Scientist: The target is a bacterial protein containing an AbiEi family antitoxin domain, from a type IV toxin-antitoxin system: MFTTSALSSLSGKSLSTTTQALNFLQREGVVFKVYRGIWAEVSKERLSAYSVIPFLLPGHRAYVSFISALHLYGIVEQIPQVITLASTAHTKIIQTKIGTFSVHRIAPSFFDGFIWYKETGSFLIAKPEKALVDSLYLSARKKKQFSYFPELYFPKSFSFKKAKEWVRKIPNSKISSCVQKRLDTILQKRGQATF

The starting design is a 121-residue nanobody: QVQLVETGGGLVQPGGSLRLSCTASGFVFSYFDMNWVRQAPGKGLEWLSGIDSEDGKKYYADSVKGRFTISRDNAKNTLYLQMNSLQPDDTAVYFCARGRNSGSPRDFAYWGQGTQVTVSS

This is the structural model for those sequences.
């Protein structure tokens, strides 16, 4: 997967000349346009929608978080209809040929708690504790993303201590208190379910 | 989308060996217990082996203990089953199965398509 601008720089050709060459190669079935300025080679192997993430937001980083990250860790069973991203870029929906992405803006001081995840291609993903706190934070700010959480399944390595540390880093004290209350409710229900 | 793809099955003579592979995608592989299950012709499902996601402990059914070895490579999102001293009774379709994450009851909700192993002279 590559951008028109990266190929233009490597070849020393103009963006216009590079675009014309890529349009020709697409007509020949060699490449296809994933999104504006983003291309992939035609291959018999299925292309992961996650592979486009590093290219989607020029000038910004994004990490997989919210329900998509929670699902990838098995914390929720619900299959997300779109891939949910946290970024300092504007909140928006990005439709591509290989998948749809819901970008949610978060404060720069809260843009943290993620790692590189290796699959076919690499992308940033929130650690499990941060993915949960990001989800609670978003629902407290922007209505209802997790107002009523589905059944949650926490890995044994999941740290409620680390989750509470992330809650304290929420830049708004009123939102932080709301998220802490929701996290405490989740912890209480887990204790009751385990007998 | 959870995907599990088994490879490495085939025809082998009694006493022979095979190594099965299962490539995983659509989940954070290192956070899940992984298992091998088989189904012989006309029979039910038989759990063979599991590997814990947290401590890497390996578990085996009595029917395969000492002959089969489970392993995983989290960097490659791949589960392995080394099968030695194969016998005709090992003839089956072999499935890779994902458990829930390490904090949940064991559950085999997600399975591959399977790979055929045939042991005959």
């Amino acid at each position: 997967m590559f951008t028109t601008s990266a190929l233009s720089s490597l070849s020393g050709k103009s963006l216009s000349t590079t675009t014309q060459a890529l349009n020709f190669l697409q007509r020949e079935g060699v490449v296809f346009k994933v999104y504006r300025g983003i291309w992939a080679e035609v291959s018999k192997e299925r292309l992961s929608a996650y592979s486009v993430i590093p290219f989607l937001l020029p000038g910004h980083r994004a990490y997989v978080s919210f329900i998509s990250a929670l699902h990838l860790y098995g914390i929720v069973e619900q299959i997300p209809q779109v891939i949910t991203l946290a970024s300092t870029a504007h909140t928006k929906i990005i439709q591509t040929k290989i998948g749809t992405f819901s970008v949610h803006r978060i404060a720069p001081s809260f843009f943290d708690g993620f790692i590189w995840y290796k699959e076919t291609g690499s992308f940033l993903i929130a650690k499990p504790e941060k993915a949960l706190v990001d989800s609670l934070y978003l629902s407290a700010r922007k209505k209802k993303q997790f107002s009523y959480f589905p059944e949650l399944y926490f890995p044994k390595s999941f740290s409620f201590k680390k989750a509470k540390e992330w809650v304290r880093k929420i830049p708004n004290s009123k939102i932080s208190s709301c998220v802490q209350k929701r996290l405490d409710t989740i912890l209480q229900k887990r204790g009751q379910a385990t007998f | 989308q959870v995907q599990l793809v088994e490879t490495g099955g085939g025809l082998v003579q009694p006493g022979g060996s095979l190594r099965l592979s299962c490539t995983a995608s659509g989940f954070v592989f290192s956070y899940f217990d992984m298992n091998w299950v088989r189904q012989a012709p006309g029979k039910g499902l038989e759990w063979l082996s599991g590997i814990d996601s947290e401590d890497g402990k390996k578990y085996y059914a009595d029917s395969v203990k000492g002959r089969f070895t489970i392993s995983r490579d989290n960097a490659k999102n791949t589960l392995y089953l080394q099968m030695n001293s194969l016998q005709p009774d090992d003839t089956a379709v072999y499935f890779c199965a994902r458990g829930r994450n390490s904090g949940s009851p064991r559950d085999f909700a997600y399975w591959g398509q399977g790979t055929q192993v045939t042991v005959s002279s």

With each chain numbered sequentially, how does it sit?

Colleague: Its CDR1 rests V28, Y31 and F32 on a patch around target Y73 and makes backbone hydrogen bonds to target L72 and Y117. In CDR3, R100 forms a salt bridge with target E77, while N101 and S102 hydrogen-bond to the target's backbone. E54 of CDR2 lies against target K156. All structures and binding changes here come from computation, not measurement.

Scientist: Which way does binding move with E54D/S102A?

Colleague: Upward, by prediction, so this mutant becomes the parent for further mutations. The shorter D54 still meets target K156. A102 trades serine's bond to the K156 backbone for a backbone-to-backbone bond with target G74, and sits against target P155, a suitably nonpolar neighbour. Binder N101 switches its hydrogen bonding to target E77. The loop may be better seated, but neither mutation can be credited alone.

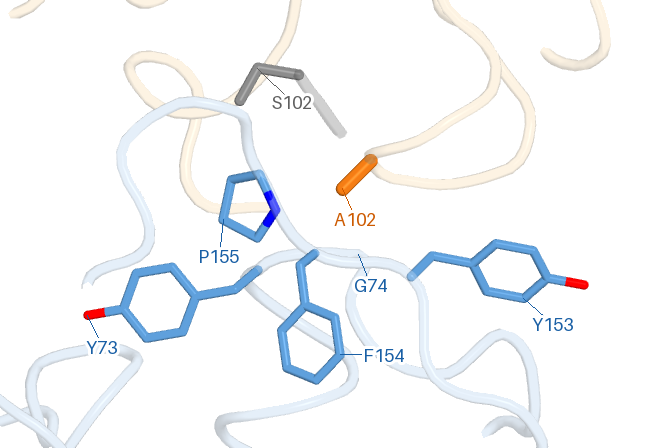
S102A near target G74 and P155, with the old binder laid onto the new pose, the old side chain gray, the new one orange and target residues blue. Here and below, any dashes link polar atoms that lie close in one sampled model; the text counts only contacts that most of the models share.

Scientist: Does D33N/D54R leave affinity intact?

Colleague: No, predicted affinity drops sharply, and the parent stays. Binder D33 forms a salt bridge with target K156, which D54 also touches. The mutant cannot be placed reliably, but removing two negative charges and adding a positive one beside a lysine plausibly hurts.

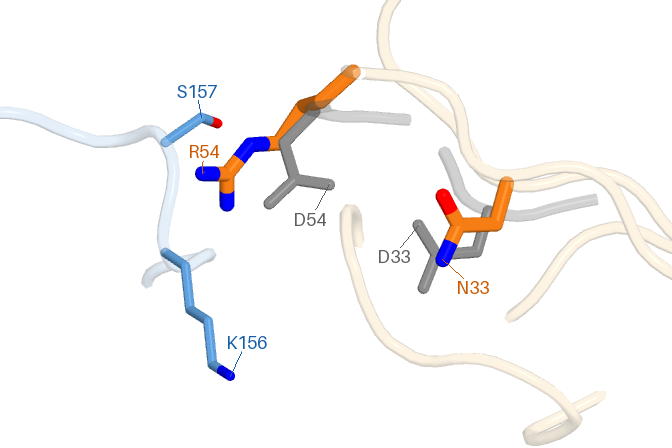
D33N/D54R beside target K156 and S157.

Scientist: Does V28F/A102S lose or gain affinity relative to the parent?

Colleague: It is predicted to lose a great deal and is discarded. Binder V28 nestles among target L72, Y73 and Y117, where phenylalanine may be too large, and serine returns a hydroxyl to the position beside target P155. With no dependable model of this complex, both explanations are tentative.

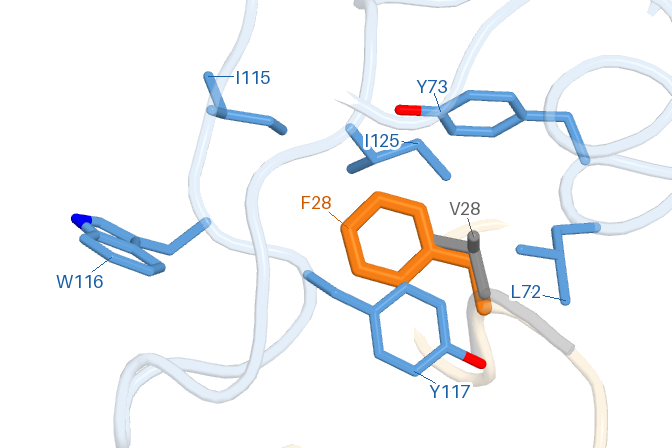
V28F among target L72, Y73, Y117 and I125.

Scientist: Rate G99P as a change to binding.

Colleague: Beneficial, the prediction says, and it is carried forward. Neither residue keeps a steady hold on the target, so contacts don't explain the gain. Proline restricts the backbone and may steady CDR3 in its binding shape.

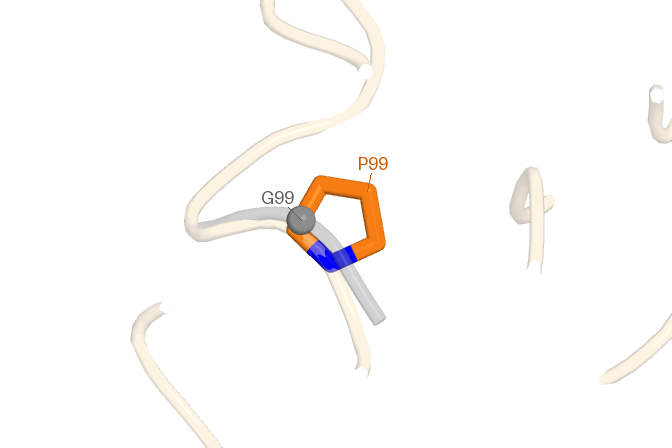
G99P, with no target residue near enough to draw.

Scientist: Where does S53P/G103R take binding?

Colleague: Upward in the model, giving a new parent. Binder G103 only grazes target Y153 and F154, whereas arginine lays its long side chain against both and hydrogen-bonds to the F154 backbone. Binder D54 loses touch with target K156. Position 53 makes no lasting contact either way, so arginine is the more visible explanation, though proline may contribute.

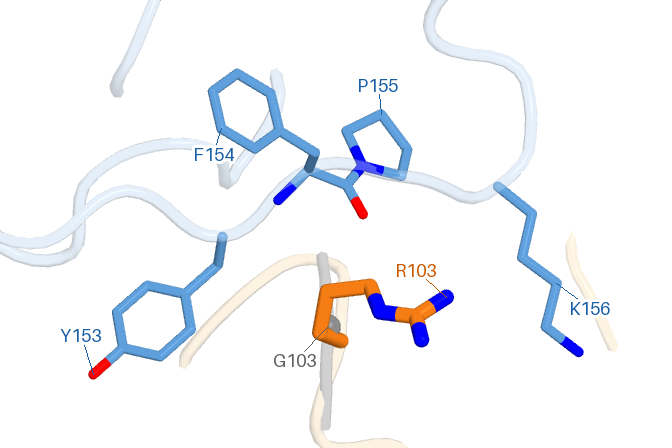
G103R beside target Y153, F154, P155 and K156.

Scientist: Does affinity hold with F27G/R103G?

Colleague: No, computed affinity falls steeply, so both are dropped. Glycine at 103 gives up arginine's packing and hydrogen bond, merely brushing target Y153 and F154. G27 retains the backbone bond to target Y117 but may loosen CDR1. Either could account for the loss.

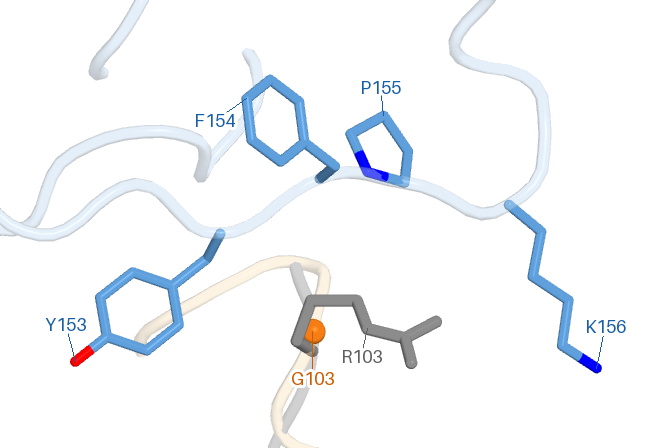
R103G beside target Y153, F154, P155 and K156.

Scientist: Is F27H a loss or a gain against the parent?

Colleague: A predicted loss, so F27 stays. The backbone bond to target Y117 survives, leaving no explanation in the contacts. Phenylalanine may support the loop's shape better than the more polar histidine.

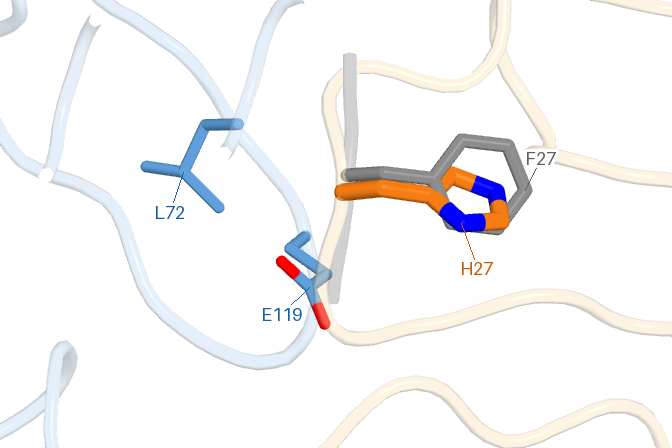
F27H near target L72 and E119.

Scientist: How would you rate F32L/D54E?

Colleague: Most likely neutral for predicted binding, and the parent stands. Leucine covers target Y73 and G74 as phenylalanine does. The longer E54 reaches target K156 and S157, hydrogen-bonding to the serine's side chain and backbone, yet the pair brings no net benefit.

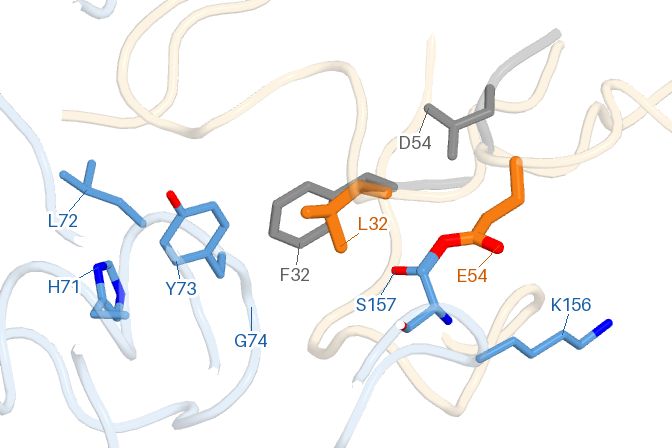
F32L/D54E with target Y73, G74, K156 and S157.

Scientist: Which direction does binding move with D54E alone?

Colleague: Nowhere; the prediction stays flat, and D54 remains. Glutamate touches target S157, where aspartate has no steady partner. Such a contact may only repay the cost of taking a flexible, charged side chain partly out of water.

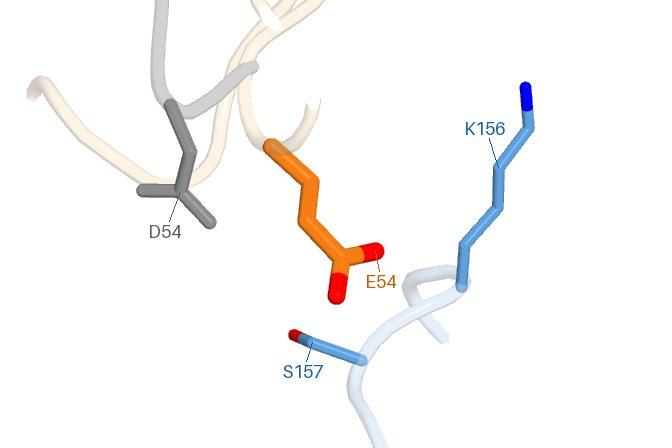
D54E near target K156 and S157.

Scientist: Does V28I/Y31R preserve affinity?

Colleague: No, it is expected to fall a long way, and the mutant is set aside. In the parent, V28 and Y31 both press on target Y73, and Y31 also meets target P128 and P155. The mutant's placement is uncertain. A charge may suit those rings poorly, or isoleucine may crowd the valine's space.

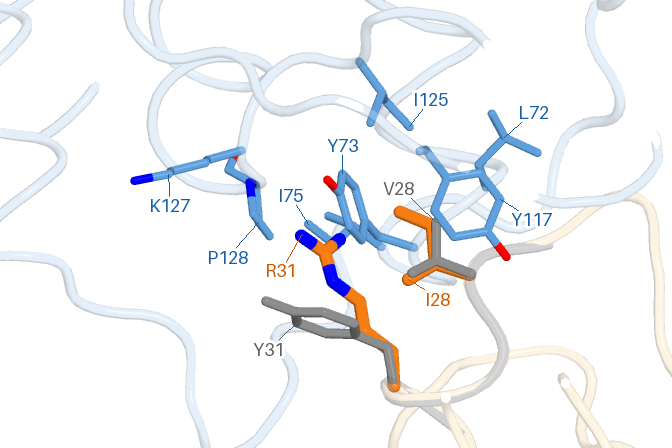
V28I/Y31R laid onto the earlier design's pose, near target L72, Y73, Y117 and P128.

Scientist: Does G26H/N101Y gain affinity or lose it?

Colleague: It loses heavily in the prediction and is not kept. H26 preserves the backbone bond to target E119. Y101 still hydrogen-bonds to target E77 and adds contact with target V76, while binder R100 gains a salt bridge to E77. However, binder R103 loses its hold on target Y153 and F154's backbone, picking up K156. The bulky tyrosine may displace it, though histidine could share the blame.

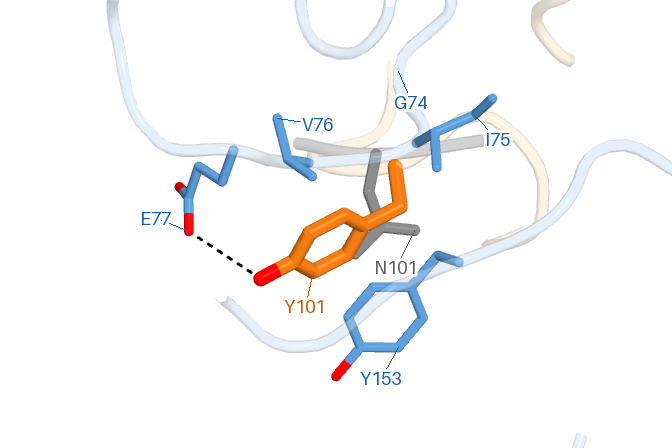
N101Y among target G74, V76, E77 and Y153.

Scientist: Rate N101G for binding.

Colleague: Very harmful, by prediction, so N101 stays. Glycine loses the hydrogen bond to target E77 and only skims target G74 and Y153. Binder R103 also loses its bond to target F154. New contacts from binder D54 to target S157, and a salt bridge from binder R100 to E77, don't compensate. Asparagine seems both to grip the target and to organize the loop.

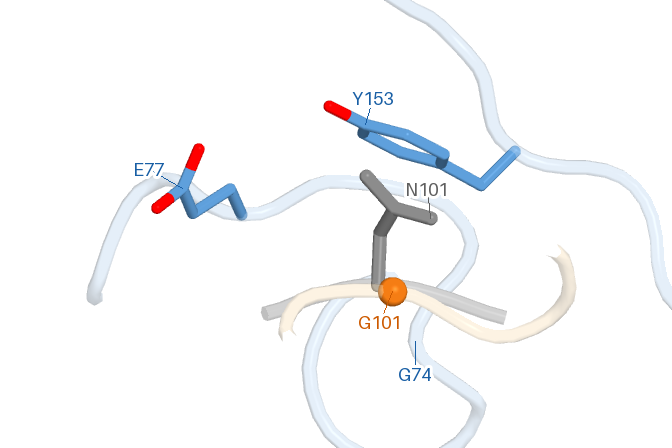
N101G near target G74, E77 and Y153.

Scientist: Which way does Y31I/Y110I move binding?

Colleague: Far downward in the model, leaving the parent unchanged. I31 keeps target Y73 and P155 but no longer reaches P128, and I110 loses the tyrosine's faint contact with target H71 and I79. A broad ring at 31 probably spans its patch better, although Y110 might also support the nanobody's own structure.

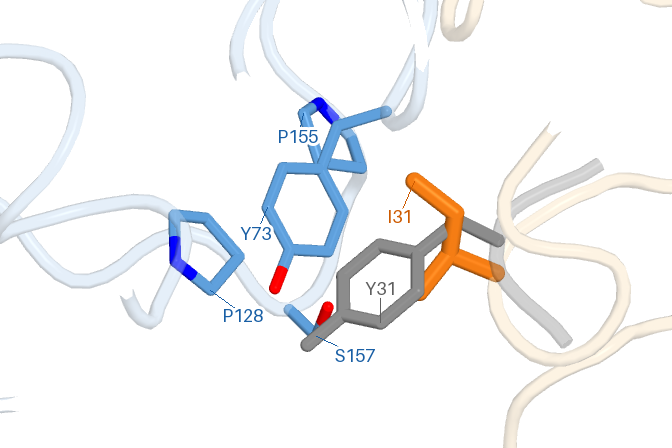
Y31I among target Y73, P128 and P155.

Scientist: Is affinity intact after F32W/A102I?

Colleague: No, predicted affinity is much lower, and neither is retained. W32 adds a hydrogen bond to the target's L72 backbone, and binder N77 gains bonds to target Y117 and K118. But I102, while reaching target Y153, loses the backbone bond to target G74. The bonds from binder N101 to target E77 and from binder R103 to target F154 go too. Extra bulk at either position may unseat CDR3.

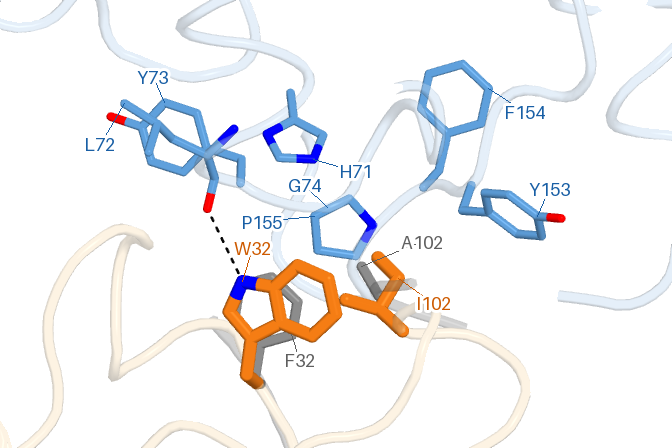
F32W/A102I with target L72, Y73, G74, Y153 and P155.

Scientist: Does F32L alone lose or gain affinity?

Colleague: Neither, as computed, so the parent keeps F32. Both side chains lie against target Y73 and G74, suggesting that this spot needs hydrophobic cover but not necessarily an aromatic ring.

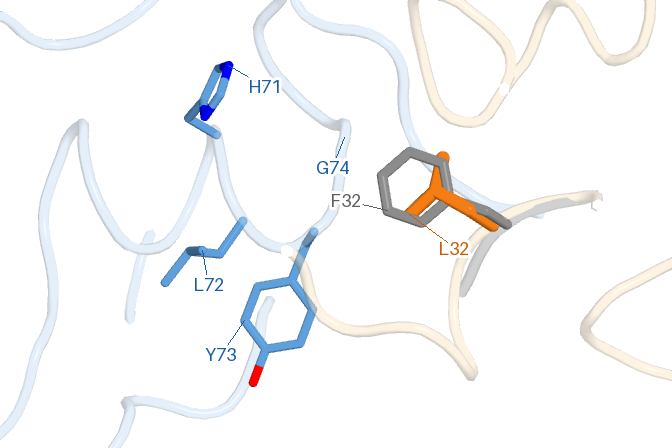
F32L beside target Y73 and G74.

Scientist: What is your rating of R100H/N101L?

Colleague: Strongly harmful to predicted binding, so it is rejected. In the parent both positions touch target E77, with N101 supplying a hydrogen bond. No trustworthy arrangement emerges for the mutant, but leucine's side chain cannot make that bond, and a mostly uncharged histidine probably complements the acid less well.

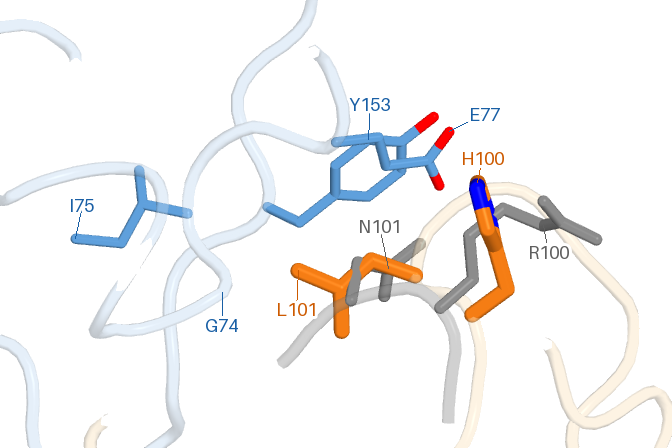
R100H/N101L laid onto the earlier design's pose, near target G74, E77 and Y153.

Scientist: In which direction does F32Y shift binding?

Colleague: Downward, the prediction says, and F32 remains. Tyrosine keeps the packing and adds hydrogen bonds to the target backbone at H71, L72 and G74, but binder R103 loses its bond to target F154. Accommodating the hydroxyl may shift the interface, or cost more in lost hydration than the new bonds return.

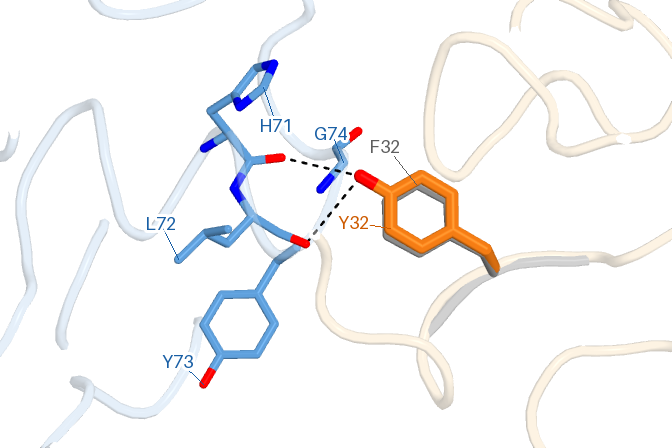
F32Y beside target H71, L72, Y73 and G74.

Scientist: Which design is best overall?

Colleague: The one carrying S53P/E54D/G99P/S102A/G103R, predicted to bind far better than the start, with a confidently modelled interface: QVQLVETGGGLVQPGGSLRLSCTASGFVFSYFDMNWVRQAPGKGLEWLSGIDPDDGKKYYADSVKGRFTISRDNAKNTLYLQMNSLQPDDTAVYFCARPRNARSPRDFAYWGQGTQVTVSS

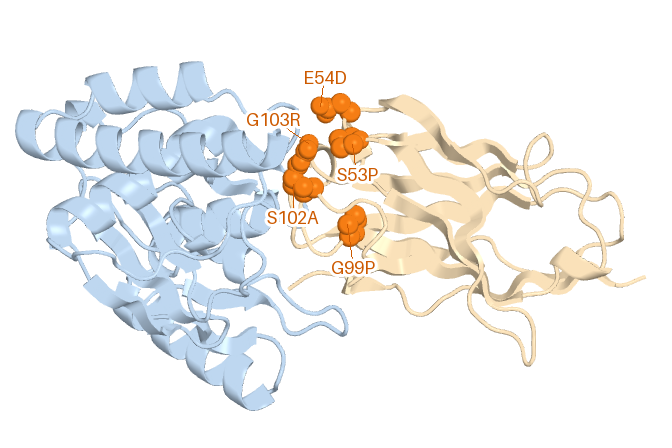
The whole final complex, with the target pale blue, the binder pale orange and the side chains that differ from the start as orange spheres.

Scientist: What does this target want from a binder?

Colleague: The predictions favor two adjoining grips. In CDR1, a compact V28 and an aromatic Y31 cover the patch around target Y73, joined by phenylalanine or leucine at 32. The binder backbone at 26 to 28 bonds to target E119, Y117 and L72, and phenylalanine is preferred over histidine at 27.

In CDR3, they favor R100 and a hydrogen-bonding N101 facing target E77, a small A102 between target G74 and P155, and a long R103 along target Y153 and F154. Proline at 99 helps without steady contact, while the share due to P53 is unresolved. Near target K156, binder D33 and either acid at 54 look suitable.

They argue against stripping the side chain from 101 or adding a hydroxyl at 32. Less certainly, because those mutations come in pairs, they disfavor bulk at 28, 101 or 102, positive charge at 31 or 54, and glycine at 103. Extra hydrogen bonds alone promise little: every mutant that gains contacts while losing the bond from binder R103 to target F154 is predicted to bind worse.